Student: The target is an archaeal Roadblock/LAMTOR2 domain-containing protein: MWVTIAQQKLRSLMEDVMIGCGRWIEAIIIVSKDGSPMAYSANIDLEPDYVAAATSSIAGVTSSVLELLDSRGFDGIDIRLKEDRYLLLRSYESHYVVALTKPTPQLRFVNLALDACLSSGNEDV

The starting nanobody, numbered sequentially, is: ELQLVESGGGLVQAGGSLTVSCAASGFLGSINVLGWSRQAPGKERELVAGITRRGKSDYADTVKGRFTISRDNAKNTLYLQMNSLKPEDTAMYYCARLGAGGVKEDEPGDYWGQGTQVTVSG

In silico complex, binder last:
């Protein structure tokens, strides 16, 4: 029962992100924190199981480094890539949302759209 | 199905103010992020402002502090209030769904309307 509700929510989230910022996105994947792929959409061929496991490893190593530096954790991870592309990782409840941008995205507006989709209980409205 | 029509452009002196608006034929409230772009003669189109359906907004550095985006869901209208206008703000202004044209295909005709001209004289 809970898995069905979570699946519907994650599919709706994926659609909202693609409506809001799909112009700038090459690939997007939603990953459970245990490294399982939950949903994805991509212009490229990808191996969702491998990407999800690697994503979980990046998040885990980042958390470990931050703990060693006596830090509270992270809200997201931004990796600047060649050709002015970005890999954006964001926490969403018990999942990560990972987006690979196309070259030269308007990153400020990509982040605006991601924040809008990932926020629950927005007091502005 | 969504049609976007811009209006409110015109000639204004530097330092002046102008509000442009965008009327929609479809329901705006379901669109996650709406925005304004502009294109000056001989230049590429640039996004200048965006607003989420929950009301959070952001701006390009070139207009931040001078421009304000807002939406009125009751009137199904998006606004851009432009203050302290400069000659370099001269451009055709378009409203659009930000980031539309997803991973599956490009649909550039769904991003903006016909535009409204804003001309700022020195």
């Amino acid at each position: 029962m809970w898995v069905t509700i979570a699946q519907q929510k994650l599919r709706s989230l994926m659609e909202d992100v693609m409506i809001g910022c799909g112009r700038w996105i090459e690939a997007i994947i939603i990953v459970s924190k245990d490294g399982s792929p939950m949903a994805y959409s991509a212009n490229i061929d990808l191996e969702p199981d491998y990407v999800a496991a690697a994503t979980s490893s990046i998040a885990g190593v980042t958390s470990s480094v931050l703990e060693l530096l006596d830090s509270r954790g992270f809200d997201g991870i931004d990796i600047r890539l060649k050709e002015d592309r970005y890999l954006l990782l964001r926490s969403y409840e018990s999942h990560y949302v990972v987006a690979l941008t196309k070259p030269t995205p308007q990153l400020r507006f990509v982040n605006l759209a991601l924040d809008a989709c990932l926020s629950s209980g927005n007091e502005d409205v | 199905e969504l049609q976007l029509v811009e209006s409110g452009g015109g000639l204004v002196q530097a330092g002046g103010s102008l509000t442009v608006s965008c009327a929609a034929s479809g329901f705006l409230g379901s669109i996650n992020v709406l925005g304004w772009s502009r294109q000056a003669p001989g230049k590429e189109r640039e996004l200048v402002a965006g607003i989420t359906r929950r009301g959070k907004s952001d701006y390009a550095d070139t207009v931040k502090g001078r421009f304000t985006i807002s939406r009125d869901n009751a009137k199904n209208t998006l606004y851009l209030q432009m203050n302290s206008l400069k000659p370099e703000d001269t451009a055709m202004y378009y409203c659009a769904r930000l980031g539309a044209g997803g991973v599956k295909e490009d649909e550039p005709g769904d991003y903006w309307g016909q535009g409204t001209q804003v001309t700022v004289s020195g």

Tutor: The structures are computed, so every effect on binding is a prediction, not a measurement.

Student: The first step makes V33D, D58W, Y59K and V103Y in the nanobody. What happens?

Tutor: V33 rests against target L112 and A113, D58 forms a salt bridge with target R108, Y59 grazes target R108 and F109, and V103 has no lasting partner. The combination is predicted to be very harmful. No reliable complex emerges; putting charge against a hydrophobic patch and removing a salt bridge are both plausible causes.

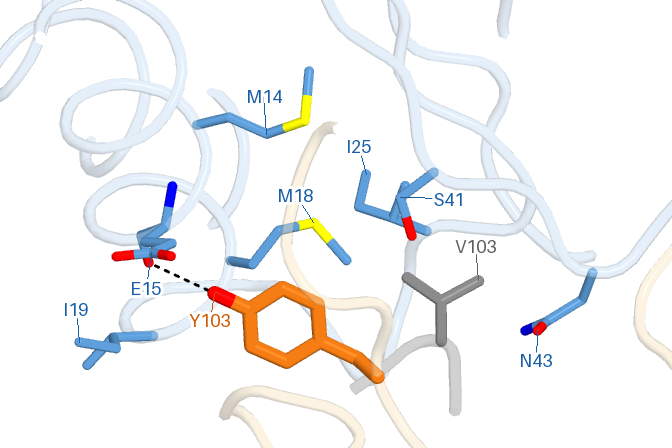
V103Y near target M18, I19 and N43, with the old side chain gray, the new one orange and target residues blue. Dashes in these pictures mark polar contacts in a single prediction; the discussion ignores those that don't recur across predictions.

Student: What about R54K in CDR2, where arginine brushes target S119 and V125?

Tutor: This is predicted to bind more tightly and becomes the reference, the design that changes build on. Lysine forms a salt bridge with target E123, so it probably suits the acidic tail better.

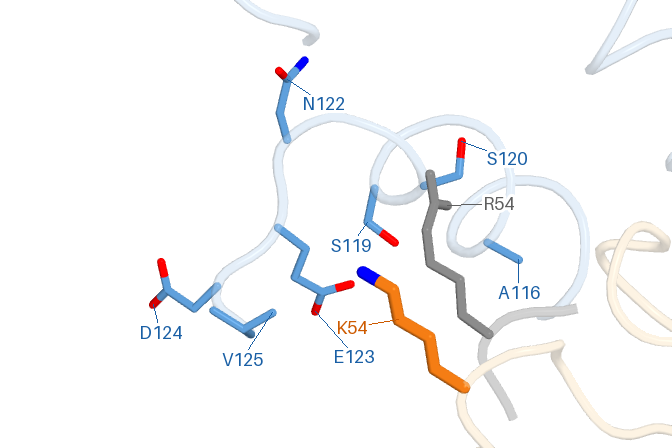
R54K beside target E123, D124 and V125.

Student: Next come S30R and I31A in CDR1, with L98I and G101P in CDR3.

Tutor: S30 and I31 lack steady contacts, L98 meets target F109, and G101 skims target I19. The step is predicted to be very helpful and becomes the reference. R30 hydrogen-bonds to target S12 and pairs with target D16, which A31 also touches. I98 keeps target F109 and adds a backbone hydrogen bond with target R23, while P101 meets target G22. Both loops seem better seated, though no single change can take the credit.

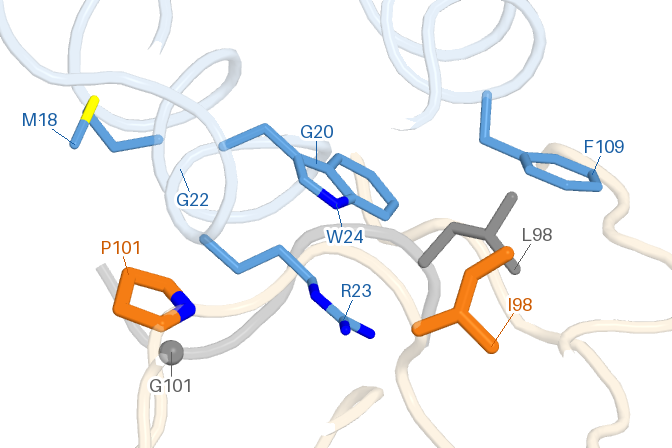
L98I and G101P near target G22, R23 and F109.

Student: And R30T, T52L and P108Y?

Tutor: R30 holds target S12 and D16, T52 lies against target L112 and A116, and P108 has no regular partner. This design is predicted to bind much more weakly. L52 keeps the same neighbors and Y108 grazes target R23, but T30 disengages and binder V33 loses target A113. Those losses may contribute.

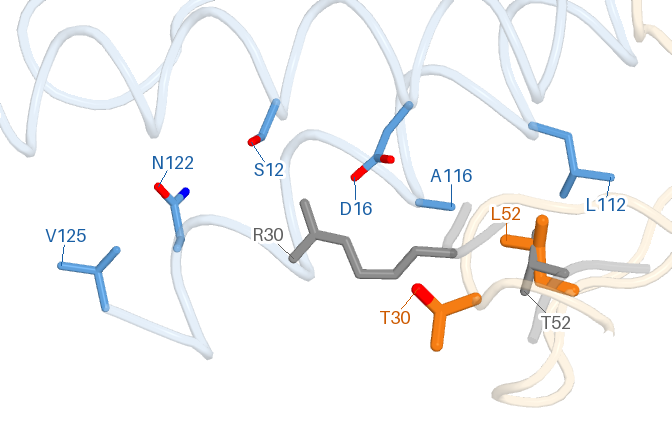
T52L and R30T with target S12, D16, L112 and A116.

Student: How do D58W, Y59M, I98Y and G109Q fare?

Tutor: D58 and the Y59 backbone contact engage target R108, I98 engages target R23 and F109, and G109 has no stable contact. Together the changes are predicted to be very harmful. The placement becomes uncertain, perhaps because bulky rings disrupt both anchoring sites.

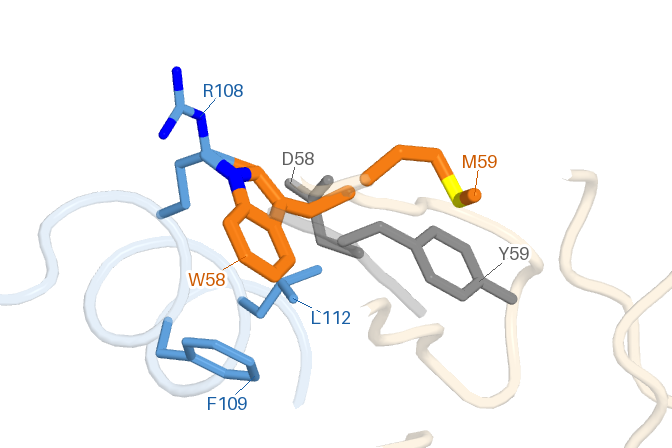
D58W and Y59M near target R108, F109 and L112.

Student: S57 in CDR2 only brushes target L112. What does S57L do?

Tutor: It is predicted to be very harmful, leaving no dependable binding arrangement. Leucine may be too large here, though such a faint contact doesn't explain the effect.

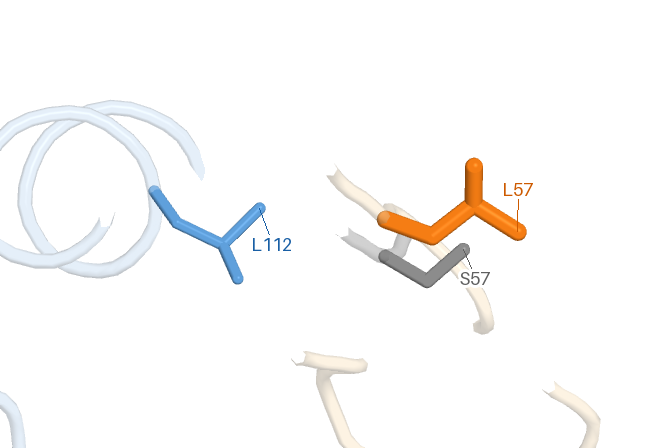
S57L beside target L112.

Student: What of N32F, I51M, G99W and E107D?

Tutor: N32 and I51 graze target I19 and L112 respectively, G99 bonds backbone to backbone with target G22 and R23, and E107 lacks a partner. The result is predicted to bind much more weakly. W99 reaches target D16, G20, A113, A116 and C117, but the nanobody shifts, losing the R30 salt bridge and I98 hydrogen bond. Tryptophan may gain its contacts by displacing the loop.

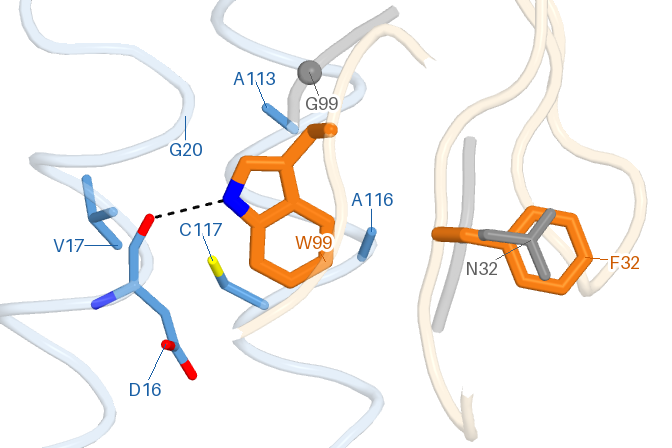
G99W and N32F near target D16, G20 and C117, with the old binder laid onto the new pose.

Student: Then G29S, A31I and P108G?

Tutor: G29 skims target I19, A31 touches target D16, and P108 remains unengaged. The step is predicted to be harmful. I31 adds target I19 and C117, yet the R30 salt bridge and I98 hydrogen bond disappear, suggesting that extra bulk disturbs the fit.

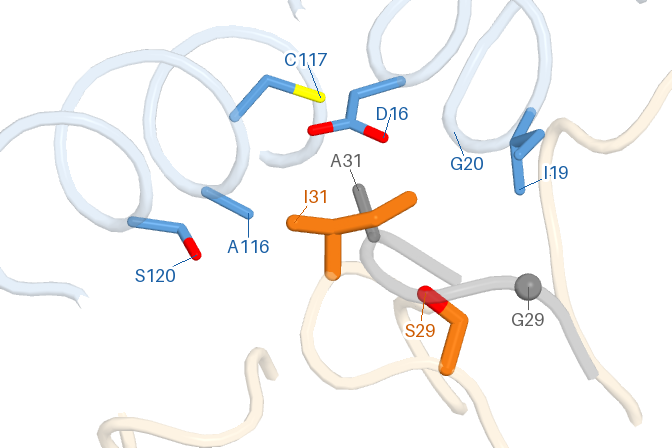
A31I and G29S near target D16, I19 and C117.

Student: What happens with K56H, I98V and G99S?

Tutor: K56 lies against target L112 and pairs with target D115, while I98 and G99 hold the stretch around target R23. This is predicted to be very harmful, with no trustworthy complex. Lost charge or an altered CDR3 backbone could be responsible.

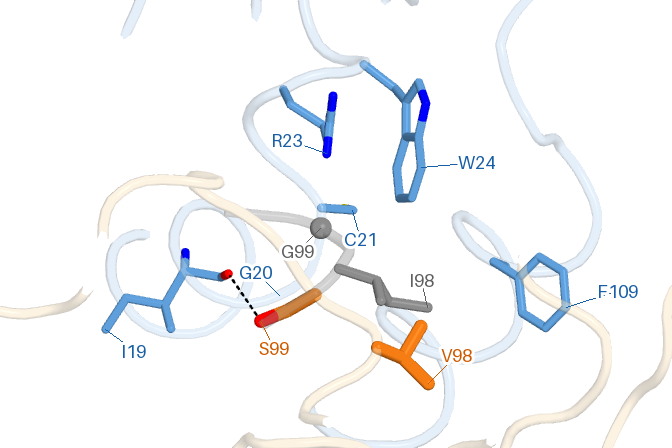
G99S and I98V near target R23, W24 and F109.

Student: And R30S, A31I, K56R and P101G?

Tutor: R30 and A31 meet target D16, K56 meets target L112 and D115, and P101 meets target G22. The variant is predicted to bind much more weakly. R56 preserves its contacts, but S30 and I31 disengage, the nanobody moves, and CDR3 loses its hydrogen bonds with target R23. That points tentatively to the CDR1 and CDR3 changes.

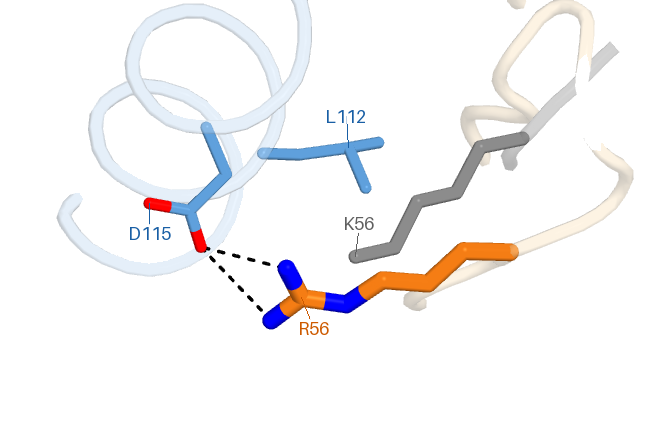
K56R with target L112 and D115.

Student: How about G29S, N32D and K104D?

Tutor: G29 and N32 lightly touch target I19, and K104 in CDR3 has no steady partner. This step is predicted to be helpful and becomes the reference. S29, A31 and D32 settle against target I19, and D104 forms a salt bridge with target R23. Closer packing and complementary charge may outweigh the loss of R30's salt bridge.

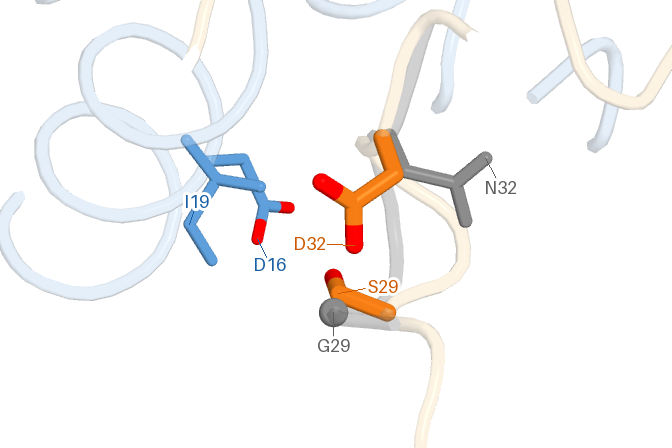
N32D and G29S near target D16 and I19.

Student: What does S57A do to that faint contact with target L112?

Tutor: It is predicted to be harmless, and the reference stays. Alanine brushes the same residue, suggesting that the serine hydroxyl is dispensable.

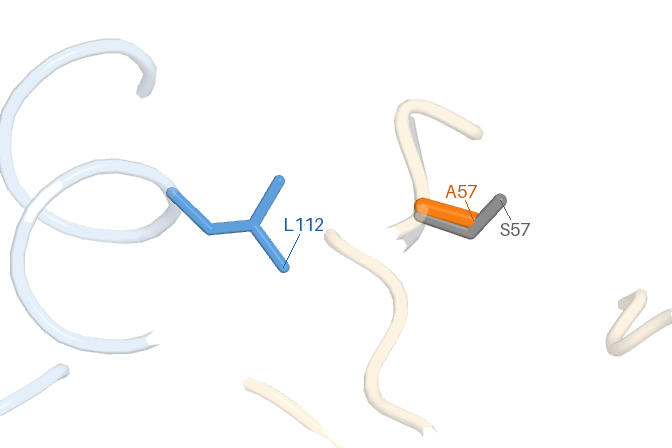
S57A beside target L112.

Student: And R53S in CDR2, where arginine just reaches target V125?

Tutor: Predicted binding is about the same, so the change isn't kept. Serine loses that contact, which probably contributes little.

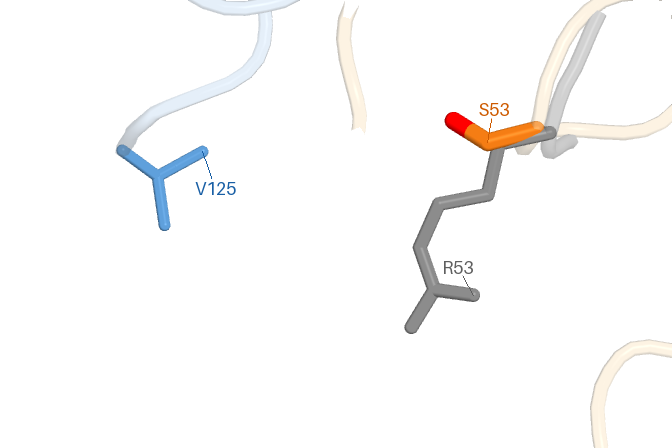
R53S near target V125.

Student: Suppose R53S comes with I98L, G99F and P101G?

Tutor: Those CDR3 residues hold target G22, R23 and F109. The combination is predicted to be very harmful, and no convincing placement remains. Since R53S alone is tolerated, suspicion falls on CDR3, where phenylalanine may obstruct the close backbone approach.

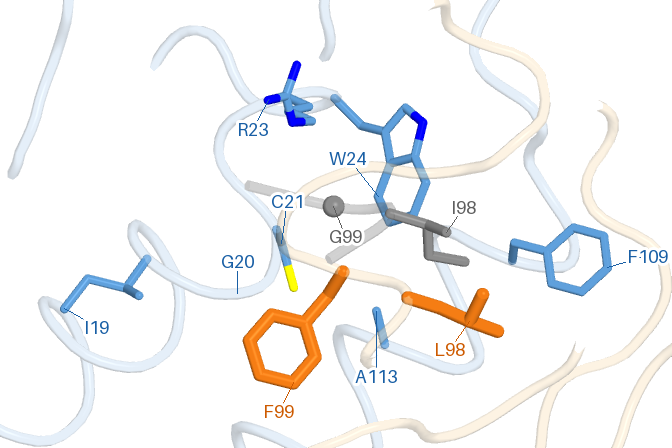
G99F and I98L near target G20, R23 and F109.

Student: What about A31I, D32N and A100N?

Tutor: A31 contacts target D16 and I19, D32 contacts target I19, and A100 skims target I19 and R23. This design is predicted to bind much more weakly. N100 gains a backbone hydrogen bond with target I19, but CDR1 loses its hold there and I98 loses its hydrogen bond, apparently a poor exchange.

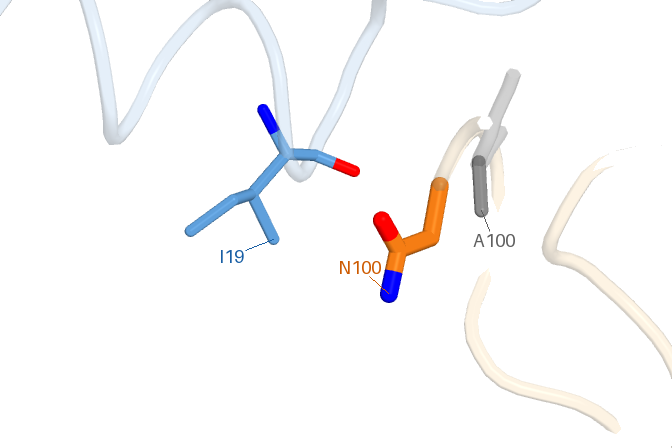
A100N beside target I19.

Student: And S29Q, S57T and A100L?

Tutor: S29 rests on target I19, which A100 grazes, and S57 brushes target L112. The changes are predicted to be harmless, leaving the reference in place. Q29 and L100 both meet target I19, T57 behaves like serine, and R30 regains target S12 and D16. These positions seem to have room for such replacements without profiting from them.

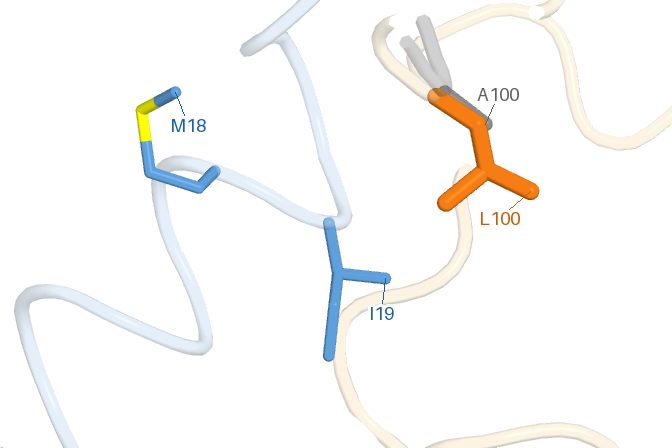
A100L near target M18 and I19.

Student: What follows from S29W, A31F and Y59D?

Tutor: S29 and A31 share target I19, A31 also meets target D16, and Y59 has a backbone hydrogen bond with target R108. The step is predicted to be very harmful. W29 keeps its partner and F31 reaches target C117 and V125, but D59 loses the hydrogen bond. That loss or crowding in CDR1 could explain it.

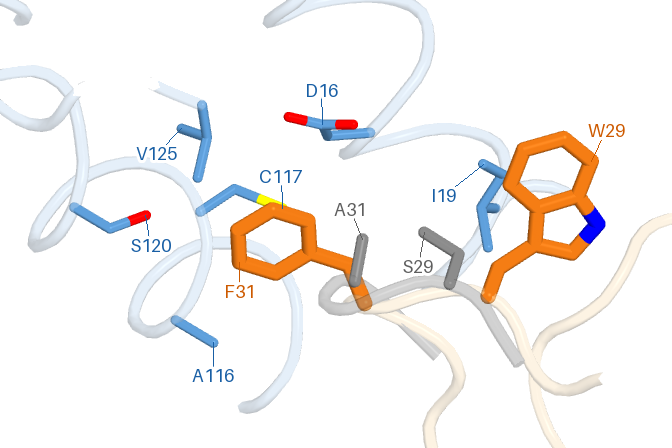
A31F and S29W near target D16, I19, C117 and V125.

Student: V103 in CDR3 lies against target R23. What does V103F do?

Tutor: It is predicted to be harmless and isn't carried forward. Phenylalanine keeps that contact and R30's salt bridge returns, so neither the larger ring nor that pairing seems to add much.

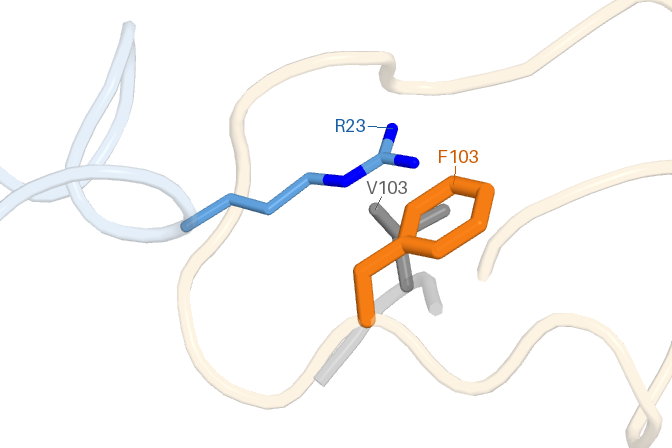
V103F beside target R23.

Student: Which design is best overall?

Tutor: The one carrying G29S, S30R, I31A, N32D, R54K, L98I, G101P and K104D, which is predicted to bind much more tightly than the start: ELQLVESGGGLVQAGGSLTVSCAASGFLSRADVLGWSRQAPGKERELVAGITRKGKSDYADTVKGRFTISRDNAKNTLYLQMNSLKPEDTAMYYCARIGAPGVDEDEPGDYWGQGTQVTVSG

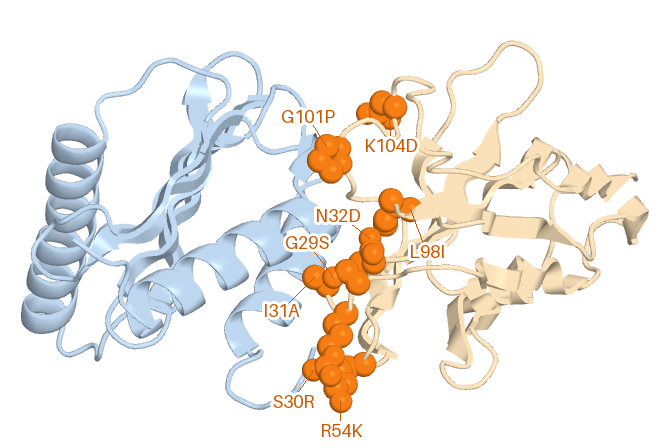
The final complex, with the target pale blue, the binder pale orange and side chains that differ from the start as orange spheres.

Student: So what does this target want from a binder?

Tutor: The predictions favor a CDR3 lying close to target G22 and R23, with I98, a tiny G99, P101 and an acidic D104. In CDR1 they favor a small A31, with S29 and D32 around target I19. These preferences come from grouped changes, whereas lysine at binder 54 helps on its own, although it ends up against target D124 and V125 instead of E123.

The favored design also covers the target's hydrophobic W24, F109, L112 and A113 with binder V33, L47, T52 and I98, and meets target R108 with acidic binder D58 and D61. The predictions argue against leucine at binder 57 and, less directly, against replacing G99, enlarging A31, or gaining contacts at the expense of the backbone hydrogen bonds with target R23.